Antibody mutations against an HPr phosphocarrier protein

The target is a Ruminococcus protein annotated as PTS HPr component phosphorylation site, possibly one domain of it.

Target sequence: MFSVPVSIKDKKEMIDMFETLAHFPDTVMMLRNGDNTVDAHSLMGFFTIDEKMPIELLLESEPDDNLKQAISKFAFVNA

Starting antibody Fv, with heavy chain (HC) and light chain (LC) each numbered sequentially: VH: QVQLKQSGPGLVQPSQSLSITCTVSGFSLTDYFIHWVRQSPGKGLEWLGLIFSNGGSKYSPAFISRLSISEDNSKSQVFFKMNSLQADDTAIYFCARFLPLSTDDDKDYWGQGTSVTVSS VL: DIVMTQSQKFMSTTVGDRVSITCKASQNLQEFVAWYQQKPGQSPKLLIYSADDRDTGVPDRFTGSGSGTDFTLTISNMQSEDLADYFCQQLVDIYNITFGGGTKLEIK

Predicted starting complex, target first:
């Protein structure tokens, strides 16, 4: 299980992330948000996310370079 | 300017294959999905499948056994092939780039349609 | 499959009237419904996305509403050029998109 912390500020960014990840249809990805874990390929699952809590993108293996590049704009940067 | 232009035959014999080429301009196939939809008087609009920006495809369960979608990014072309056509496959076939859900600044774009008649 | 049901296949109306076209989904879609207009011999044209957002250039007389499972396209002040077929579309399952059966508007 590989984990990437991500930041989503609002509903528009949630949808943008969903559509970005949709370009990787064969990659199994989950979002963990506290005790909530949802399929990253489920738009309805994204709308159960509380953006004020930490969000982690969970992968079965280390992301390849294409996936790393695609998700880099969502990467959580702790202040 | 974004355009999707379709070519392909309009009359197909029963049990034969349909091939349509969708040529895109104004955007790169590496950035967008291309969907295929058909429209018939009896069934209305039916989604057939899509090709992802990585060249992979997904098909409607009703068509998965006889549908193939592929692309050539260097020519900006998407290829639609459906096998074993019957009379109820008579329809107008469209390729389309649907509006992204996250934005209000892009539009959906549809090809002009390819009218296909399967003779009895 | 997410089933989109437009129970009214045909509607007759007059210029200047208000007409409402309904679409019911088999599951909760939140606001992820689009509405299309299609005139004879033309490709579908997007009118409304996200249930209530007008696409660029769509007249103010077209209004989308609803959320969850019940959605409505309302046309106020009907014009003769609004004679068309109207379809709803769900965008929740982008890997298996489905459409309503359509509603054909006719002007008396």
């Amino acid at each position: 299980m590989f984990s990437v912390p991500v930041s989503i500020k609002d509903k528009k960014e949630m949808i943008d992330m969903f559509e970005t990840l949709a370009h990787f249809p064969d990659t199994v990805m989950m979002l963990r948000n506290g005790d909530n874990t949802v399929d990253a390929h489920s738009l309805m699952g994204f709308f159960t996310i509380d953006e004020k809590m930490p969000i982690e993108l969970l992968l079965e293996s280390e992301p390849d370079d294409n996936l790393k590049q695609a998700i880099s704009k969502f990467a959580f940067v702790n202040a | 300017q974004v355009q999707l232009k379709q070519s392909g035959p309009g009359l197909v014999q029963p049990s034969q294959s349909l091939s349509i080429t969708c040529t895109v301009s104004g955007f790169s196939l590496t950035d967008y999905f291309i969907h295929w939809v058909r429209q018939s008087p009896g069934k209305g609009l039916e989604w057939l499948g899509l090709i992802f920006s990585n060249g992979g495809s997904k098909y409607s369960p009703a068509f998965i056994s006889r549908l193939s979608i592929s692309e050539d990014n260097s020519k900006s072309q998407v290829f639609f092939k459906m096998n074993s056509l019957q009379a109820d496959d008579t329809a107008i076939y469209f390729c389309a780039r649907f509006l992204p859900l996250s934005t209000d600044d892009d539009k959906d774009y549809w090809g002009q349609g390819t009218s296909v008649t399967v003779s009895s | 499959d997410i089933v989109m049901t437009q129970s009214q296949k045909f509607m007759s109306t007059t210029v200047g009237d208000r007409v409402s076209i309904t679409c019911k989904a088999s599951q909760n879609l939140q606001e992820f419904v689009a509405w299309y207009q299609q005139k004879p011999g033309q490709s579908p044209k997007l009118l409304i996305y996200s249930a209530d957002d007008r696409d660029t250039g769509v007249p103010d007389r077209f209004t989308g509403s609803g959320s969850g499972t019940d959605f409505t396209l309302t046309i106020s002040n009907m014009q003769s050029e609004d004679l068309a077929d109207y379809f709803c579309q769900q965008l929740v399952d982008i890997y298996n998109i489905t459409f309503g059966g359509g509603t054909k508007l006719e002007i008396k």

All structures here, and all verdicts on whether binding rises, falls or holds, are computed rather than measured.

Problem: The starting design is the first baseline. HC N54, in CDR-H2, only grazes target H23 and P25. What does HC N54T do?

Solution: Predicted binding is about the same, so the baseline stays. Threonine brushes target H23 and F24, and one small polar residue probably serves as well as another here. Elsewhere, LC Y95 gains contact with target P25 while HC S102 loses its contacts with target I15, D16 and E19.

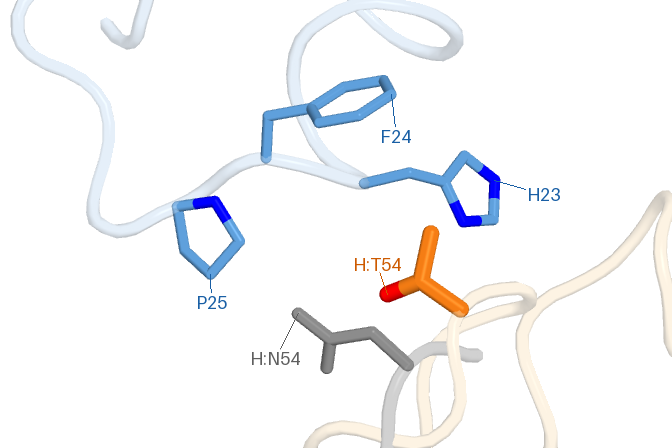
HC N54T beside target H23, F24 and P25, with the old side chain gray, the new one orange and target residues blue. These views use one predicted model apiece and draw its polar contacts as dashes; some don't hold up in repeat predictions, and the text doesn't count them.

Problem: HC F33, in CDR-H1, rests against A22 and H23 on a target helix. How does HC F33I fare?

Solution: This mutant is predicted to bind much more weakly and is dropped. Its placement on the target is uncertain, so no new contacts can be assigned. Isoleucine is hydrophobic, but its branched shape probably cannot replace a flat ring.

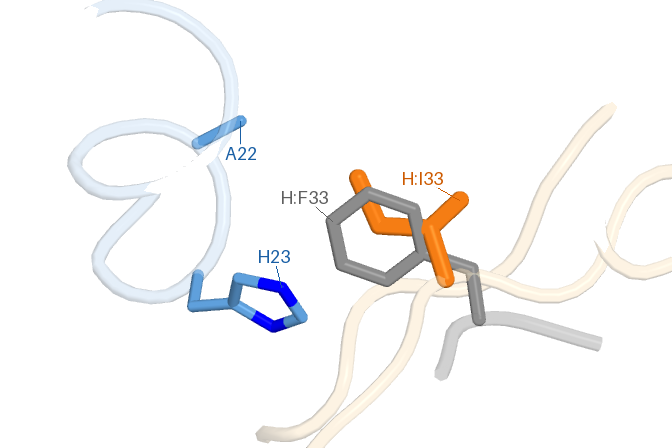
HC F33I with target A22 and H23.

Problem: LC Y95, in CDR-L3, hydrogen-bonds to H41 in a target loop. What follows from LC Y95I?

Solution: Much weaker binding is predicted, and the baseline holds. No reliable complex emerges. Isoleucine has no polar group to offer target H41, which may account for the loss.

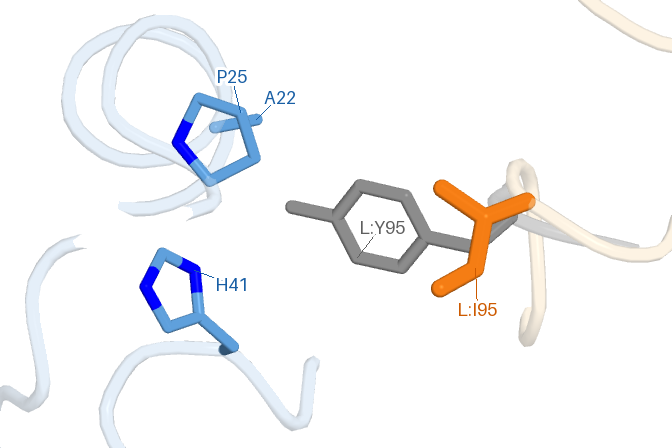
LC Y95I overlaid on the baseline pose, with target A22, P25 and H41.

Problem: HC L101, in CDR-H3, lies against target E19 and hydrogen-bonds to it through its own backbone. What is the effect of HC L101N?

Solution: The mutant is expected to bind far more weakly and is set aside. Its position is unresolved. Asparagine is near leucine in size and has the same backbone, so the likely problem is a polar amide replacing a nonpolar surface.

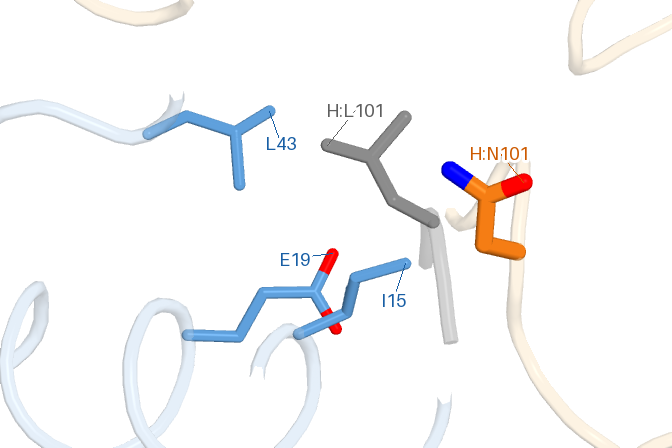
HC L101N overlaid on the baseline pose, with target I15, E19 and L43.

Problem: Glutamine reaches farther than asparagine. How does HC L101Q compare with the leucine lying against target E19?

Solution: It too is predicted to bind much more weakly, so leucine stays. The model again finds no dependable arrangement. Extra length apparently does not make up for lost hydrophobic character.

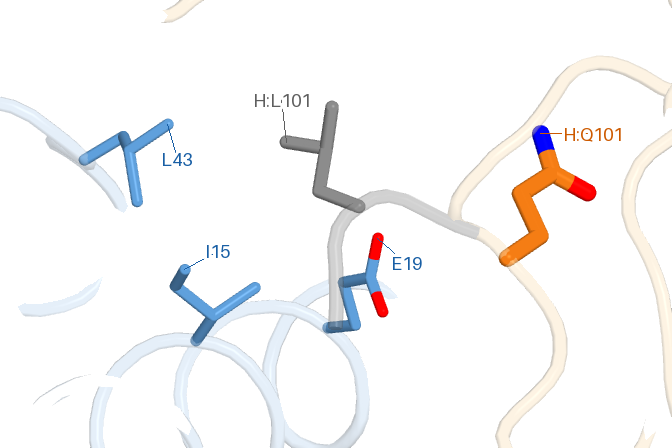
HC L101Q overlaid on the baseline pose, with target I15, E19 and L43.

Problem: LC I94, in CDR-L3, sits against F18 on a target helix. What happens with LC I94M?

Solution: Weaker binding is predicted, and the mutation is not kept. The new contacts are uncertain. Methionine is also nonpolar, but its flexible chain may fit the target's ring less snugly than compact isoleucine.

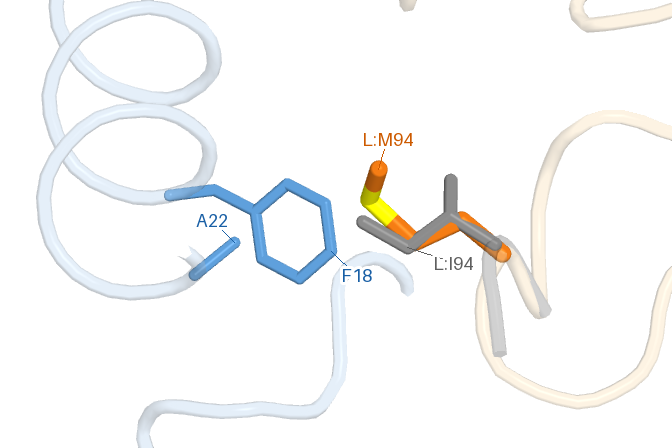
LC I94M with target F18 and A22.

Problem: HC L101G removes the side chain that meets target E19. What is the result?

Solution: The mutant is predicted to bind far more weakly and is discarded. It has no trustworthy placement. Glycine may loosen the loop, but the simplest inference from all three replacements is that leucine's nonpolar bulk matters.

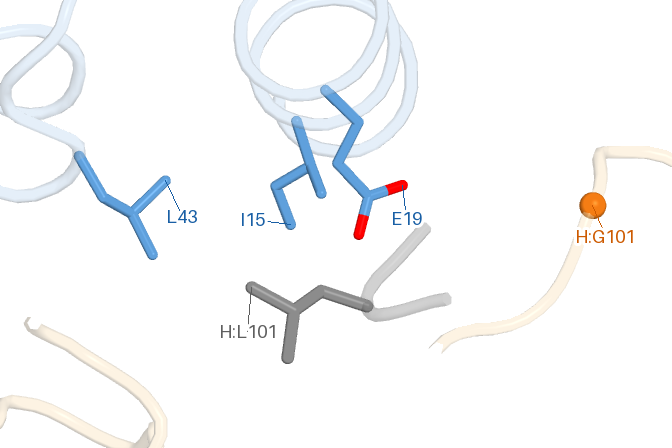
HC L101G overlaid on the baseline pose, with target I15, E19 and L43.

Problem: LC E31, in CDR-L1, forms a salt bridge with target K11. What does LC E31K do?

Solution: Predicted binding becomes much weaker, so glutamate remains. Although the complex cannot be modelled with confidence, the charge reversal probably turns attraction to target K11 into repulsion.

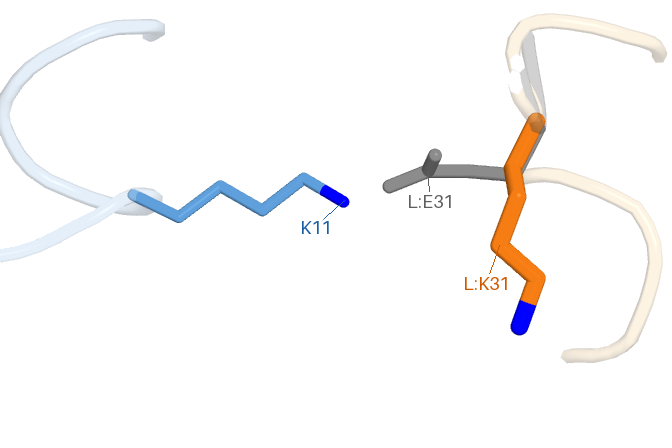
LC E31K overlaid on the baseline pose, with target K11.

Problem: Arginine, like tyrosine, can donate hydrogen bonds. How does LC Y95R fare where tyrosine bonds to target H41?

Solution: This mutant is expected to bind much more weakly and is not adopted. Its contacts cannot be read reliably. A flexible, charged donor seems a poor substitute for a hydroxyl held on a rigid ring.

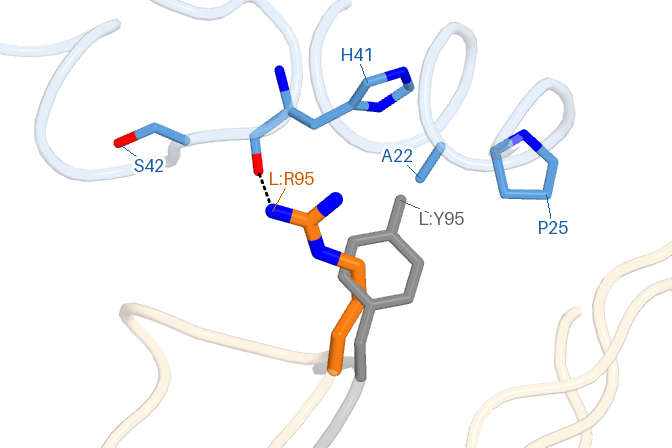
LC Y95R with target A22, P25, H41 and S42.

Problem: HC F33V puts a small nonpolar residue in place of the ring against target A22 and H23. What changes?

Solution: The prediction is weaker binding, and the baseline stands. No convincing complex results. Loss of the ring is again the likely cause, though nothing here explains why valine costs less than isoleucine.

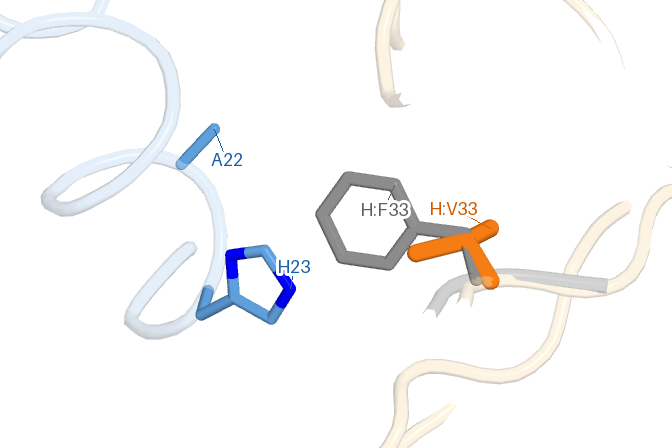
HC F33V with target A22 and H23.

Problem: HC P100, in CDR-H3, makes only glancing contact with target E19. What is the effect of HC P100R?

Solution: The mutant is predicted to bind much more tightly and becomes the baseline. Arginine hydrogen-bonds to target H23, while LC F32 loses contact with target L43. The long side chain reaches a partner that proline cannot, and its positive charge may suit the nearby target E19. Removing proline could also relax the loop.

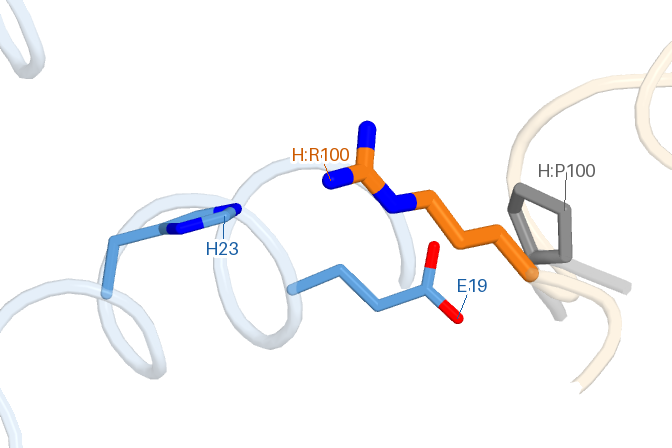
HC P100R with target E19 and H23.

Problem: HC F52, in CDR-H2, leans on P25 in a target loop. What happens when HC F52A joins HC P100R?

Solution: Tighter binding is predicted, and the new baseline carries both mutations. Alanine touches target H23 as well as P25. HC S53 gains packing and a backbone hydrogen bond with target H23, and HC N54 bonds to that histidine's backbone while leaving target P25. Removing the ring probably lets CDR-H2 settle closer. HC R100 loses its bond to target H23, so that bond may not be the whole reason arginine helps.

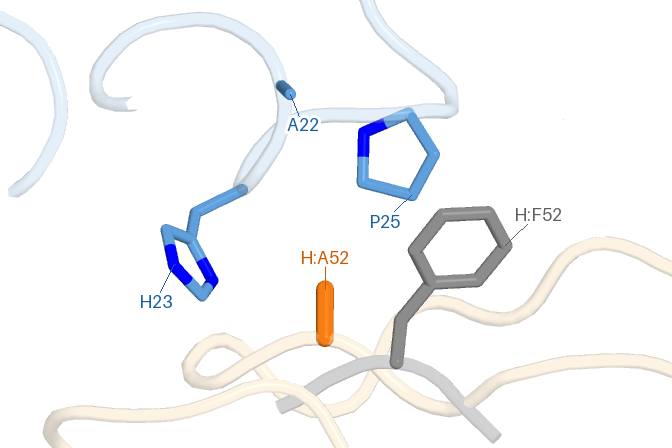
HC F52A with target A22, H23 and P25.

Problem: HC S57, in CDR-H2, is only marginally in touch with target P25 and D26. What does HC S57T do?

Solution: Predicted binding is essentially unchanged, and serine stays. Threonine makes the same faint contacts, so its extra methyl group probably finds little to press against.

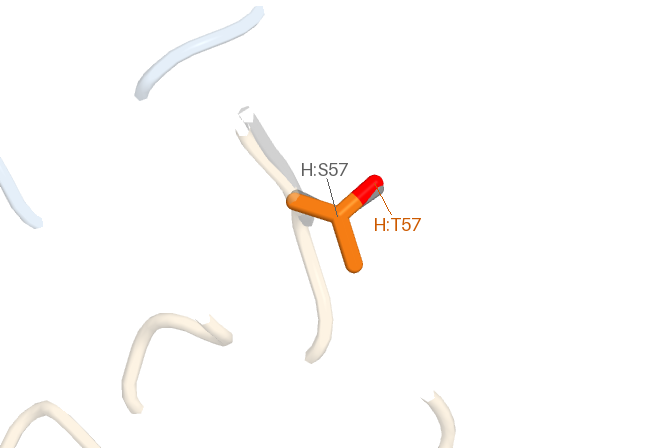
Close-up of HC S57T, with no target residue near enough to be drawn.

Problem: HC L99, in CDR-H3, has no lasting contact with the target. How does HC L99K fare?

Solution: The mutant is expected to bind about as tightly as the baseline, which is retained. Lysine finds no steady partner on the target either, which may be why it is tolerated. LC Q30 and LC F32 lose contacts with target K11, at no evident cost.

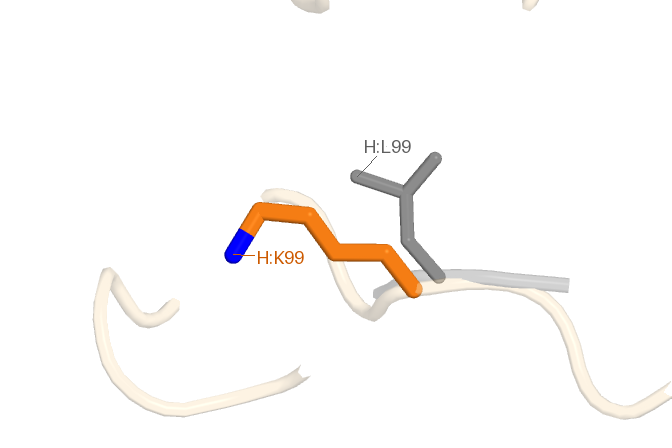
Close-up of HC L99K, with no target residue near enough to be drawn.

Problem: In the baseline carrying HC P100R/F52A, HC F33 still covers target A22 and H23. What does HC F33V do in this setting?

Solution: It is predicted to bind more weakly here too, so phenylalanine stays. Valine touches target H23 but no longer A22. HC S53 loses its backbone bond to target H23 and LC Y95 its packing on target A22, although HC R100 now meets target E19. The ring seems both to fill this space and to support its neighbours.

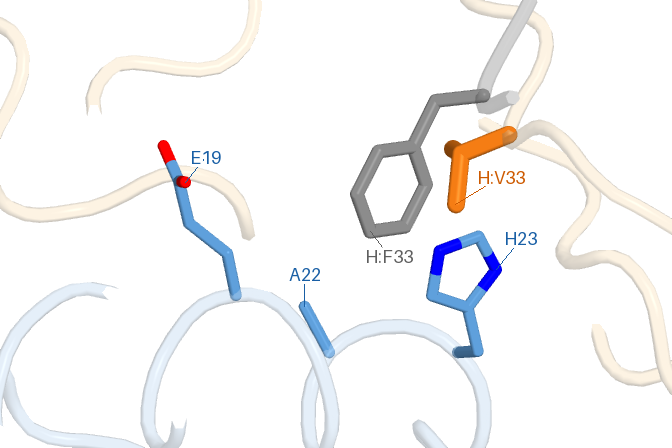
HC F33V with target E19, A22 and H23.

Problem: LC Y95 now lies against target A22, P25 and H41, and hydrogen-bonds to H41 and the backbone of A22. What follows from LC Y95M?

Solution: Weaker binding is predicted, leaving the baseline in place. Methionine keeps the packing on target A22 and P25 but loses the hydrogen bonds and all contact with H41. HC N54 also slips off target F24. Together with the isoleucine and arginine mutants, this suggests that the site wants tyrosine's combination of ring and hydroxyl.

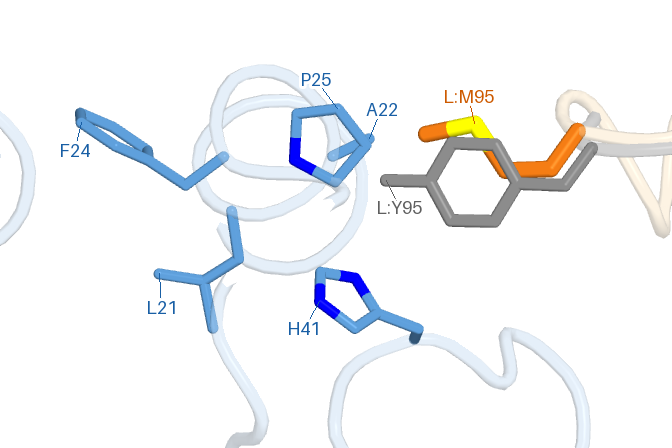
LC Y95M with target L21, A22, F24, P25 and H41.

The best design overall is HC P100R/F52A, which has a confidently modelled interface and is predicted to bind much more tightly than the start.

Final sequence: VH: QVQLKQSGPGLVQPSQSLSITCTVSGFSLTDYFIHWVRQSPGKGLEWLGLIASNGGSKYSPAFISRLSISEDNSKSQVFFKMNSLQADDTAIYFCARFLRLSTDDDKDYWGQGTSVTVSS VL: DIVMTQSQKFMSTTVGDRVSITCKASQNLQEFVAWYQQKPGQSPKLLIYSADDRDTGVPDRFTGSGSGTDFTLTISNMQSEDLADYFCQQLVDIYNITFGGGTKLEIK

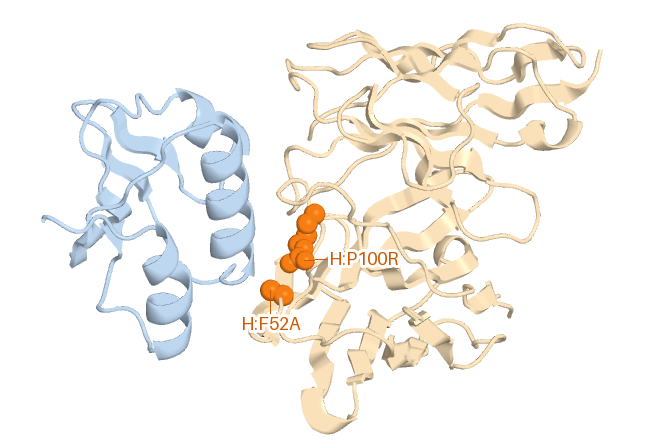
The final complex, with the target pale blue, the antibody pale orange and the side chains changed from the start as orange spheres.

The predictions favor aromatic residues around target A22, H23 and H41: phenylalanine at HC 33 and tyrosine at LC 95. They also favor leucine at HC 101 beside target E19, isoleucine at LC 94 against target F18, and an acid at LC 31 facing target K11. Arginine is preferred to proline at HC 100, and small alanine to phenylalanine at HC 52, where it appears to help HC S53 and N54 bond to target H23.

In the final model, LC Q30, F32 and V92 together cover the target's nonpolar I15, L43, M44 and F47, while HC S102 and D104 engage target K12, although none of these antibody positions is tested by mutation. HC 54, 57 and 99 tolerate the changes tried without gaining from them. The predictions argue against losing the ring at HC 33 or LC 95, placing an amide or glycine at HC 101, using methionine at LC 94, or setting a positive charge opposite target K11.